User: Which surface of Aspergillus ATG12, a ubiquitin-like protein, does this 77-residue minibinder cover?

Target: MDSPSPQGPSAQNSPKPDQAKLAHRPANLTVRFQPLPSAPILKNRVFKISASQKFETVVKFLRKKLDCKESDSVFCYVNSVFAPGLDEGVGGLWRCFKTDEQLIVAYSMTPAFG

Starting binder: PPFSAASLREYIAFLEQIEREEPERAGMARRIREALEEAIRTGDLSKAIAQVDRELEISDSDIDFFALLLALKRIAQ

A model of the two together, with the target as the first chain:
Amino acid sequence: MDSPSPQGPSAQNSPKPDQAKLAHRPANLTVRFQPLPSAPILKNRVFKISASQKFETVVKFLRKKLDCKESDSVFCYVNSVFAPGLDEGVGGLWRCFKTDEQLIVAYSMTPAFG
Amino acid sequence: PPFSAASLREYIAFLEQIEREEPERAGMARRIREALEEAIRTGDLSKAIAQVDRELEISDSDIDFFALLLALKRIAQ
């Protein structure tokens, strides 16, 4: 597991359909975004995602919803202080860290912990 | 980046699974799948990208279709 780092844009990490076939038993999971102090607030914070997706997809989605420029940094955390790697599976993160059947993803535009 | 019919067929299989298993998303998945099949015939992804954009405007809570949009844009670019 990599040390926490800024989760900027990743132009080279196109999702491949291989993970879509592994989702032939998909559980649609709930992600809830939680702004840390000074972070921009989203009007809708709750979203559905297949367990087969990688955490990178969650970060890219959040960046789009926040209207981030490529130069903006977004930092994402689960379980209070853990910054997941971009290649972590959403299903595994949800199973390990869910609260009330939701994966809570805290976010900030500056590093928050560590 | 090269346009690969094999890559589109894998996305088509994913959408077919949604069509079979998720009635609430089946109409959206079918419309996108049909656009991808046309993209294979024409070699042009622009209509498929527009179709996913339209579906996301209707159902803006769906990260899976957002991920598909990103993948298609990268394939086309």
């Amino acid at each position: 597991m990599d040390s926490p780092s800024p989760q900027g844009p990743s132009a080279q990490n196109s999702p491949k359909p291989d993970q879509a076939k592994l989702a032939h038993r998909p559980a649609n999971l709930t992600v809830r975004f939680q702004p840390l102090p000074s972070a921009p607030i989203l009007k809708n914070r709750v979203f559905k995602i297949s367990a087969s997706q990688k955490f990178e997809t969650v970060v890219k989605f959040l960046r789009k919803k926040l209207d981030c420029k490529e130069s903006d940094s977004v930092f994402c955390y689960v379980n209070s202080v853990f910054a997941p790697g971009l290649d972590e599976g959403v299903g595994g993160l949800w199973r390990c860290f869910k609260t009330d059947e939701q994966l809570i993803v805290a976010y900030s535009m500056t590093p928050a912990f560590g | 980046p090269p346009f690969s019919a094999a890559s589109l067929r894998e996305y088509i299989a994913f959408l077919e699974q949604i069509e079979r298993e998720e009635p609430e998303r089946a109409g959206m998945a079918r419309r996108i799948r049909e656009a991808l099949e046309e993209a294979i015939r024409t070699g042009d992804l622009s209509k498929a990208i527009a179709q996913v954009d339209r579906e996301l405007e209707i159902s803006d809570s769906d990260i899976d279709f957002f991920a598909l949009l990103l993948a298609l844009k990268r394939i086309a670019q």

Advisor: It covers a target strand, F47 to S50, and a neighboring helix bearing K60, F61 and K64. Binder S61 and I63 pair with the strand's backbone, D64 hydrogen-bonds to target S50 and Q53, and binder F66 and L70 rest against the helix. Binder Q17 and E22 reach the stretch from target A23 to N28. All structures and outcomes here come from computation, not laboratory measurement.

User: With that as the baseline, what does L70V/R74Y do?

Advisor: In binder helix 4, L70 leans on target K60, while R74 has no lasting partner. Predicted binding is about the same, so the baseline stays. Neither new residue holds a contact, although binder F14 now meets target S50 and binder E22 rests on target N28. The leucine's contact appears dispensable.

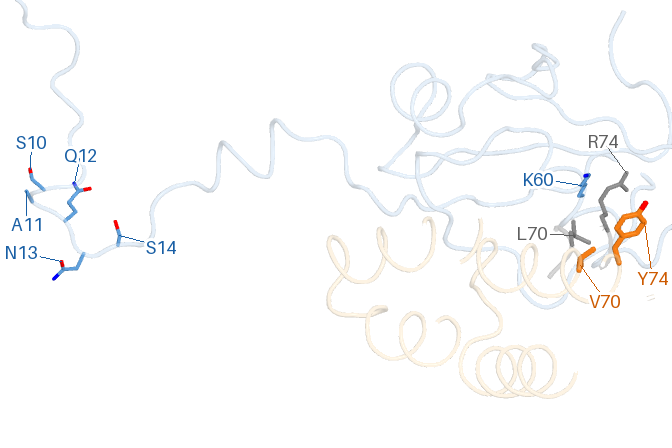
Binder L70V/R74Y with target K60 and S10 to S14; old side chains are gray, new ones orange and target residues blue. Throughout, dashed lines are the polar contacts of just the one model drawn; the text goes by what most predictions agree on, which may be fewer bonds.

User: What about Y11F/F66Y?

Advisor: Binder Y11, in helix 1, makes no regular contact; F66, in helix 4, lies against target K60, F61 and K64. The mutant is predicted to bind much as before and is set aside. In a shifted pose, the tyrosine keeps target F61 and K64, suggesting that this patch tolerates an added hydroxyl.

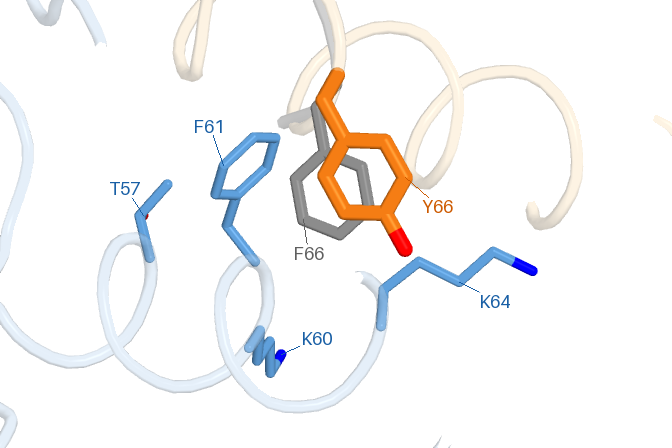
Binder F66Y with target T57, K60, F61 and K64.

User: And swapping two loop residues, S61D/D62S?

Advisor: Binder S61 shares a backbone hydrogen bond with target K48, which binder D62 only grazes. The swap is predicted to stabilize the complex and becomes the baseline. The pose shifts, the backbone bond persists, and the new serine brushes target F47, K48 and F61. The relocated negative charge may suit the lysine better, but neither substitution is tested alone.

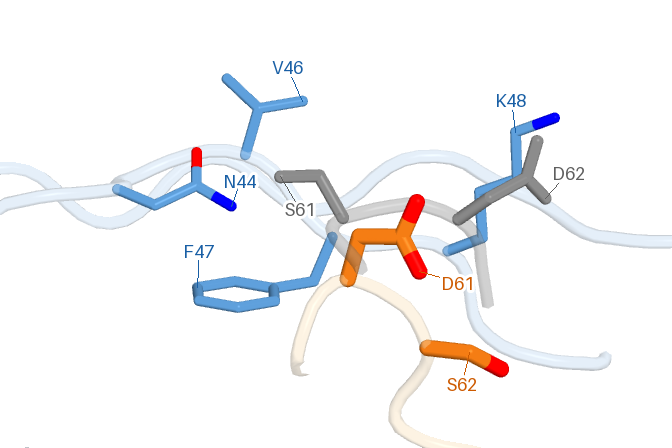
Binder S61D/D62S with target V46, F47 and K48.

User: How does S4F/F66W fare?

Advisor: Binder S4 is a loop residue without a steady partner, and F66 touches target K60, F61 and K64. Predicted stability hardly changes, and the baseline holds. Tryptophan covers the same residues, so a larger ring seems to add little. The pose shifts and gains contacts, including a salt bridge from binder D61 to target K48, without evident benefit.

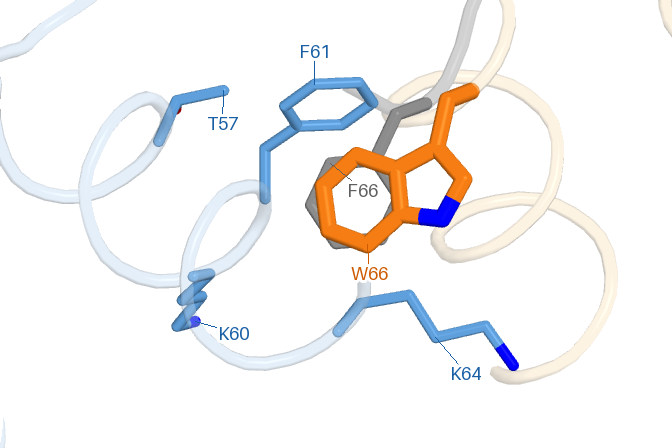
Binder F66W with target T57, K60, F61 and K64.

User: What happens with L70Y?

Advisor: In this baseline, binder L70 only skims target K60. The mutant is predicted to bind more tightly and is carried forward. Tyrosine settles against target K64, plausibly laying its ring along the lysine's hydrocarbon stem. As the pose adjusts, binder F14 and E22 pick up target S50 and A27, respectively. Binder F66 leaves target K60 and K64, and binder D64 loses its bond to the target S50 side chain.

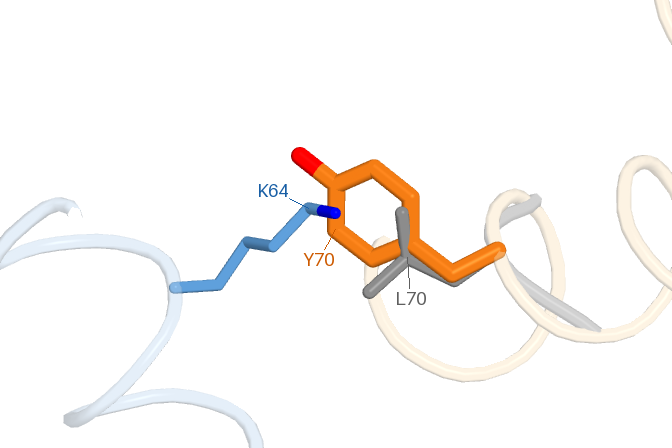
Binder L70Y with target K64, the old binder laid onto the new pose.

User: What does D64Y/Y70P do?

Advisor: Binder D64, in helix 4, sits against target I49 and S50, hydrogen-bonding to the S50 backbone and Q53. Binder Y70 touches target K64. The pair is predicted to destabilize the complex greatly and is dropped. No reliable pose emerges. Tyrosine could disrupt the aspartate's bonds and proline could distort the helix, but this mutant cannot separate those effects.

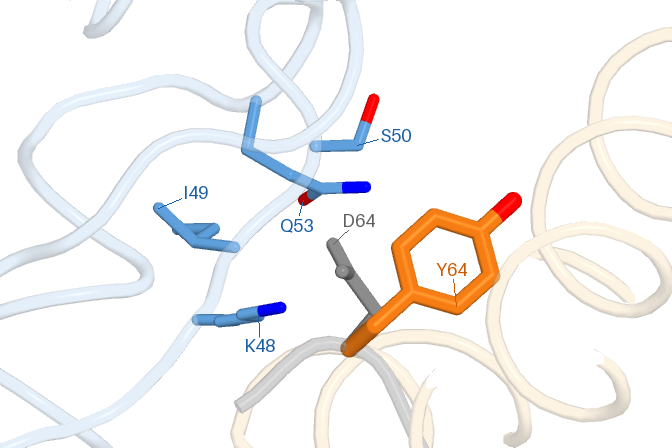
Binder D64Y with target K48, I49, S50 and Q53.

User: And Y70Q?

Advisor: This replaces the binder ring lying against target K64. Binding is predicted to be weaker, so tyrosine stays. Glutamine finds no lasting contact, though binder F66 regains target K64 in a shifted pose. A flexible amide probably offers the lysine less packing surface than a ring does.

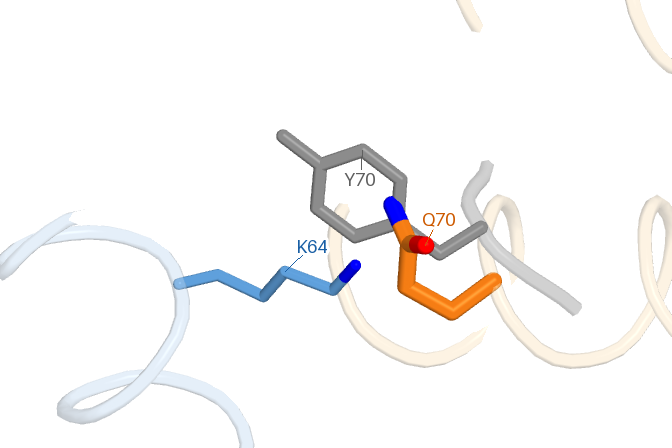
Binder Y70Q with target K64.

User: What about D64Y alone?

Advisor: It again removes the binder aspartate that engages target I49, S50 and Q53. The mutant is predicted to bind far more weakly and is rejected. Its placement is too uncertain to describe, but this substitution evidently suffices for a large loss without the proline. A bulky ring probably cannot reproduce the short carboxylate's hydrogen bonds.

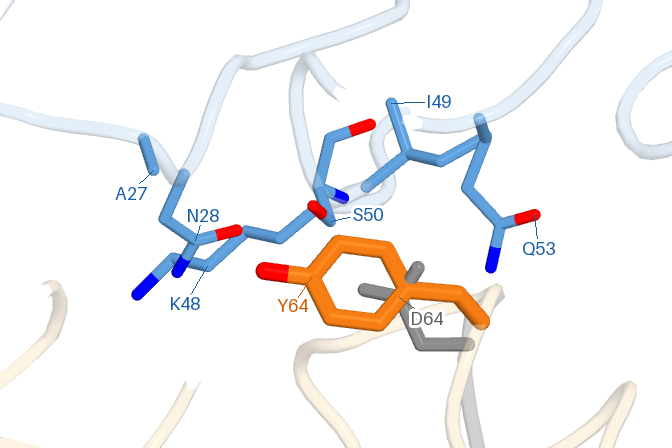
Binder D64Y laid onto the earlier pose, with target N28, I49, S50 and Q53.

User: How does E22T turn out?

Advisor: Binder E22, in the loop after helix 1, rests on target A27 and N28. Threonine is predicted to stabilize the complex greatly, giving a new baseline. It keeps only target A27, but binder R25 now lies against target N28 and hydrogen-bonds to target S50, whose side chain also regains its bond with binder D64. Removing a nearby negative charge may free the arginine to face the target.

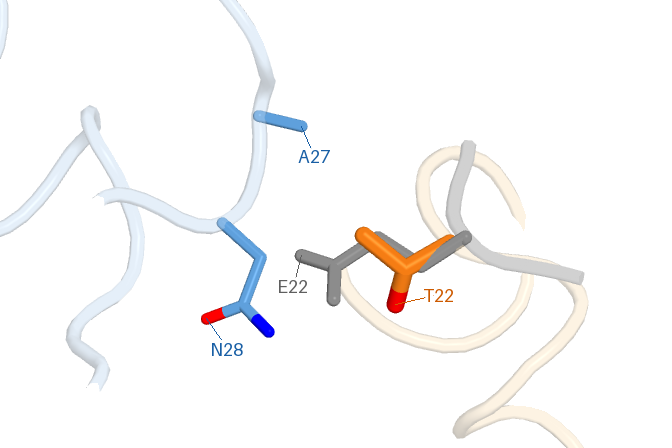
Binder E22T with target A27 and N28.

User: What follows from Q17Y/R25E?

Advisor: Binder Q17, in helix 1, now hydrogen-bonds to target S52; binder R25, in helix 2, engages target N28 and S50. Much weaker binding is predicted, so neither substitution is kept. The binder adopts a different pose, with tyrosine on target P26 and glutamate lacking a steady partner. Reversing the arginine's charge is a plausible cause, though losing the glutamine may contribute.

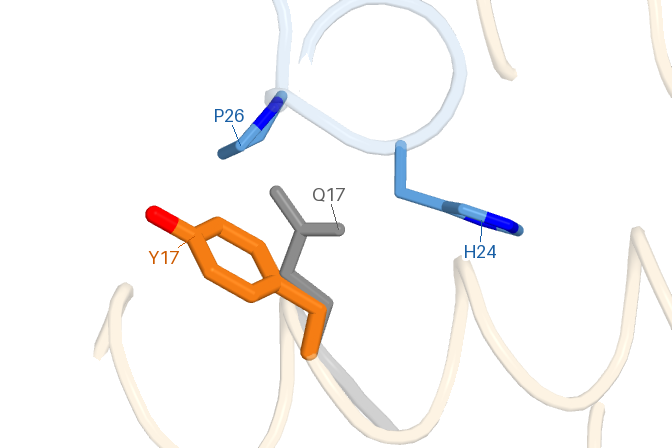
Binder Q17Y with target H24 and P26, the old binder laid onto the new pose.

User: And R25F/S62D?

Advisor: Binder R25 holds target N28 and S50, while binder S62 just brushes target K48. This pair is predicted to destabilize the complex severely, leaving the baseline in place. In a different pose, phenylalanine makes no stable contact and aspartate still grazes the lysine. Losing the arginine's hydrogen bonding would fit both mutants at that position, but neither isolates it.

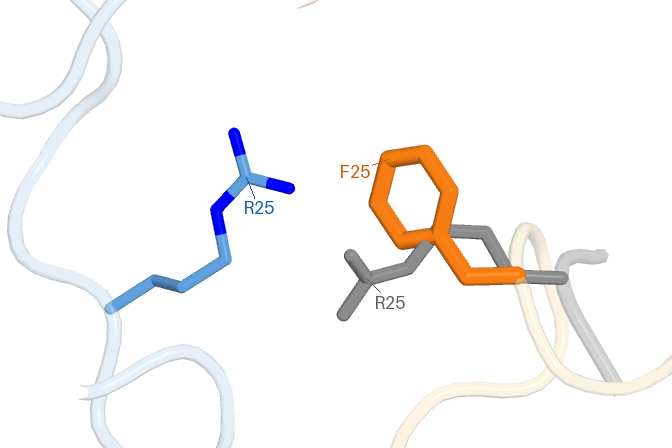
Binder R25F with the target's own R25, the old binder laid onto the new pose.

User: What is the effect of F14L/I63Y?

Advisor: Binder F14, in helix 1, covers target S50 and Q53. Binder I63, in helix 4, nestles among target F47, K48, I49 and F61 and pairs with the K48 backbone. The mutant is predicted to bind far more weakly and is discarded. There is no trustworthy pose to inspect. Tyrosine may crowd the isoleucine's hydrophobic niche, although the lost phenylalanine could also matter.

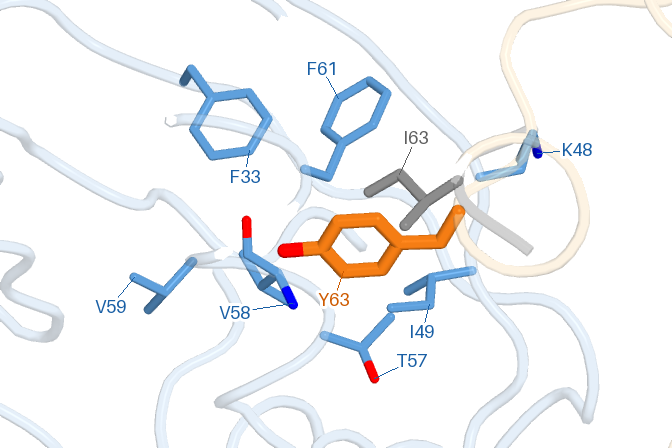
Binder I63Y laid onto the earlier pose, with target F33, K48, I49 and F61.

User: How about T22Q/D60P?

Advisor: Both sit in binder loops, where T22 touches target A27 and D60 skims target F47. Tighter binding is predicted, and both join the baseline. Glutamine spans target A27 and N28 and hydrogen-bonds to S50; proline has no steady contact. Binder R25 moves its hydrogen bond from target S50 to N28, binder F66 regains target K64, and binder Q17 releases target S52. The neutral amide's reach may help, as may a stiffer loop, but their shares are unknown.

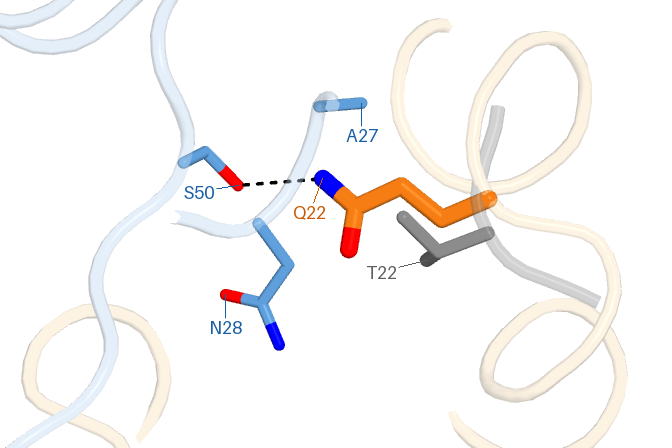
Binder T22Q with target A27, N28 and S50.

User: What does F14N/D61W do?

Advisor: Binder F14 lies over target S50 and Q53; binder D61 touches target F47 and pairs with the K48 backbone. The substitutions are predicted to destabilize the complex and are left behind. Asparagine only grazes target Q53, while tryptophan keeps the backbone bond and contacts target F47 and K48. Other contacts come and go. Losing the phenyl ring, the negative charge or both may be responsible.

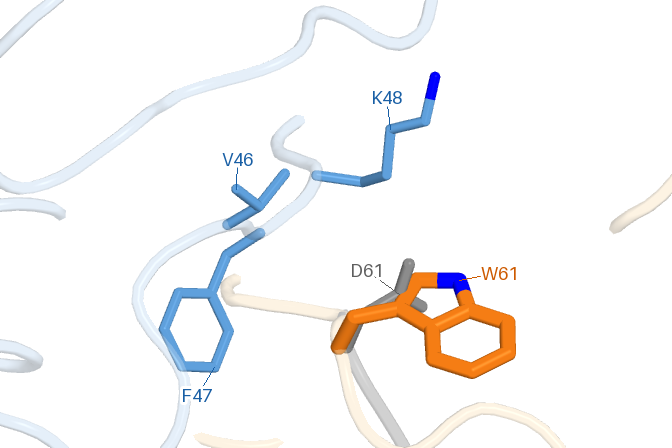
Binder D61W with target V46, F47 and K48.

User: And D64A?

Advisor: Binder D64 sits against target I49 and S50, hydrogen-bonding to Q53 and to both the backbone and side chain of S50. With alanine, the binder is predicted to bind much more weakly, so aspartate remains. No dependable pose results. Since small and large replacements both fare badly, the missing hydrogen bonds are a likelier explanation than crowding alone.

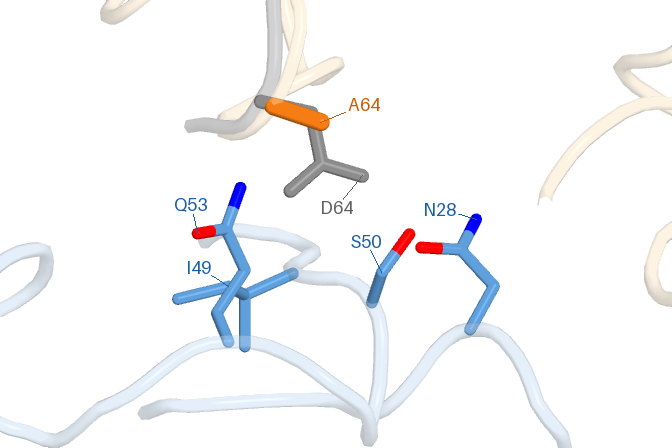
Binder D64A laid onto the earlier pose, with target N28, I49, S50 and Q53.

User: What happens with E21M?

Advisor: Binder E21, in helix 1, makes only glancing contact with target A27. Predicted binding is essentially unchanged, and the baseline stands. Methionine is just as peripheral, which may explain the indifference. Elsewhere, binder Q17 recovers its bond to target S52, while binder F66 loses target K64.

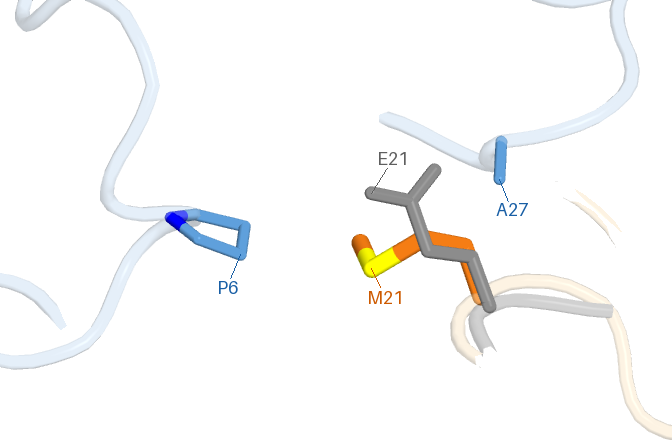
Binder E21M with target P6 and A27.

User: How does D61G fare?

Advisor: Binder D61 rests on target F47 and bonds to the K48 backbone. Glycine is predicted to destabilize the complex and is not adopted. The backbone bond survives, but the contact with target F47 disappears. The side chain therefore seems useful, perhaps through packing, charge or restraint of the loop.

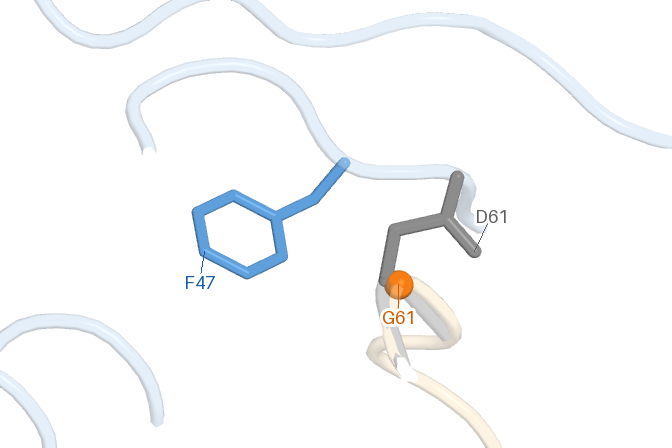
Binder D61G with target F47, the old binder laid onto the new pose.

User: Which design is best overall?

Advisor: The best carries E22Q/D60P/S61D/D62S/L70Y. It is predicted to bind far more tightly than the start, with a confidently modelled interface.

Its sequence: PPFSAASLREYIAFLEQIEREQPERAGMARRIREALEEAIRTGDLSKAIAQVDRELEISPDSIDFFALLYALKRIAQ

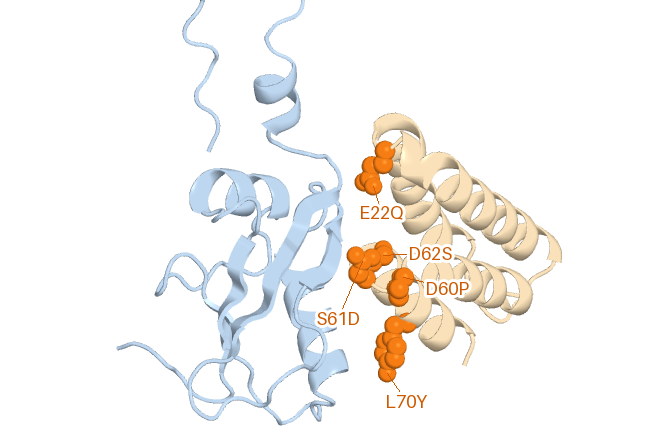
The whole final complex, with the target pale blue, the binder pale orange and side chains that differ from the start as orange spheres.

User: What does this target want from a binder?

Advisor: Along the target strand, the predictions favor backbone pairing with K48 through binder positions 61 and 63. Aspartate at binder 64, bonded to target S50 and Q53, is the clearest requirement. Aspartate also suits binder 61, and isoleucine at 63 fits among target F47, I49 and F61.

Near target A27, N28 and S50, they favor a neutral polar residue at binder 22, probably supported by arginine at 25 and phenylalanine at 14. Against target F61, K64 and K65, they favor keeping an aromatic residue at binder 66, with tyrosine at 70 reaching target K64.

They argue against alanine or tyrosine at binder 64, glycine at 61, glutamate at 22 and glutamine at 70. Replacing binder F14, R25 or I63 also looks risky, though that evidence comes only from paired substitutions.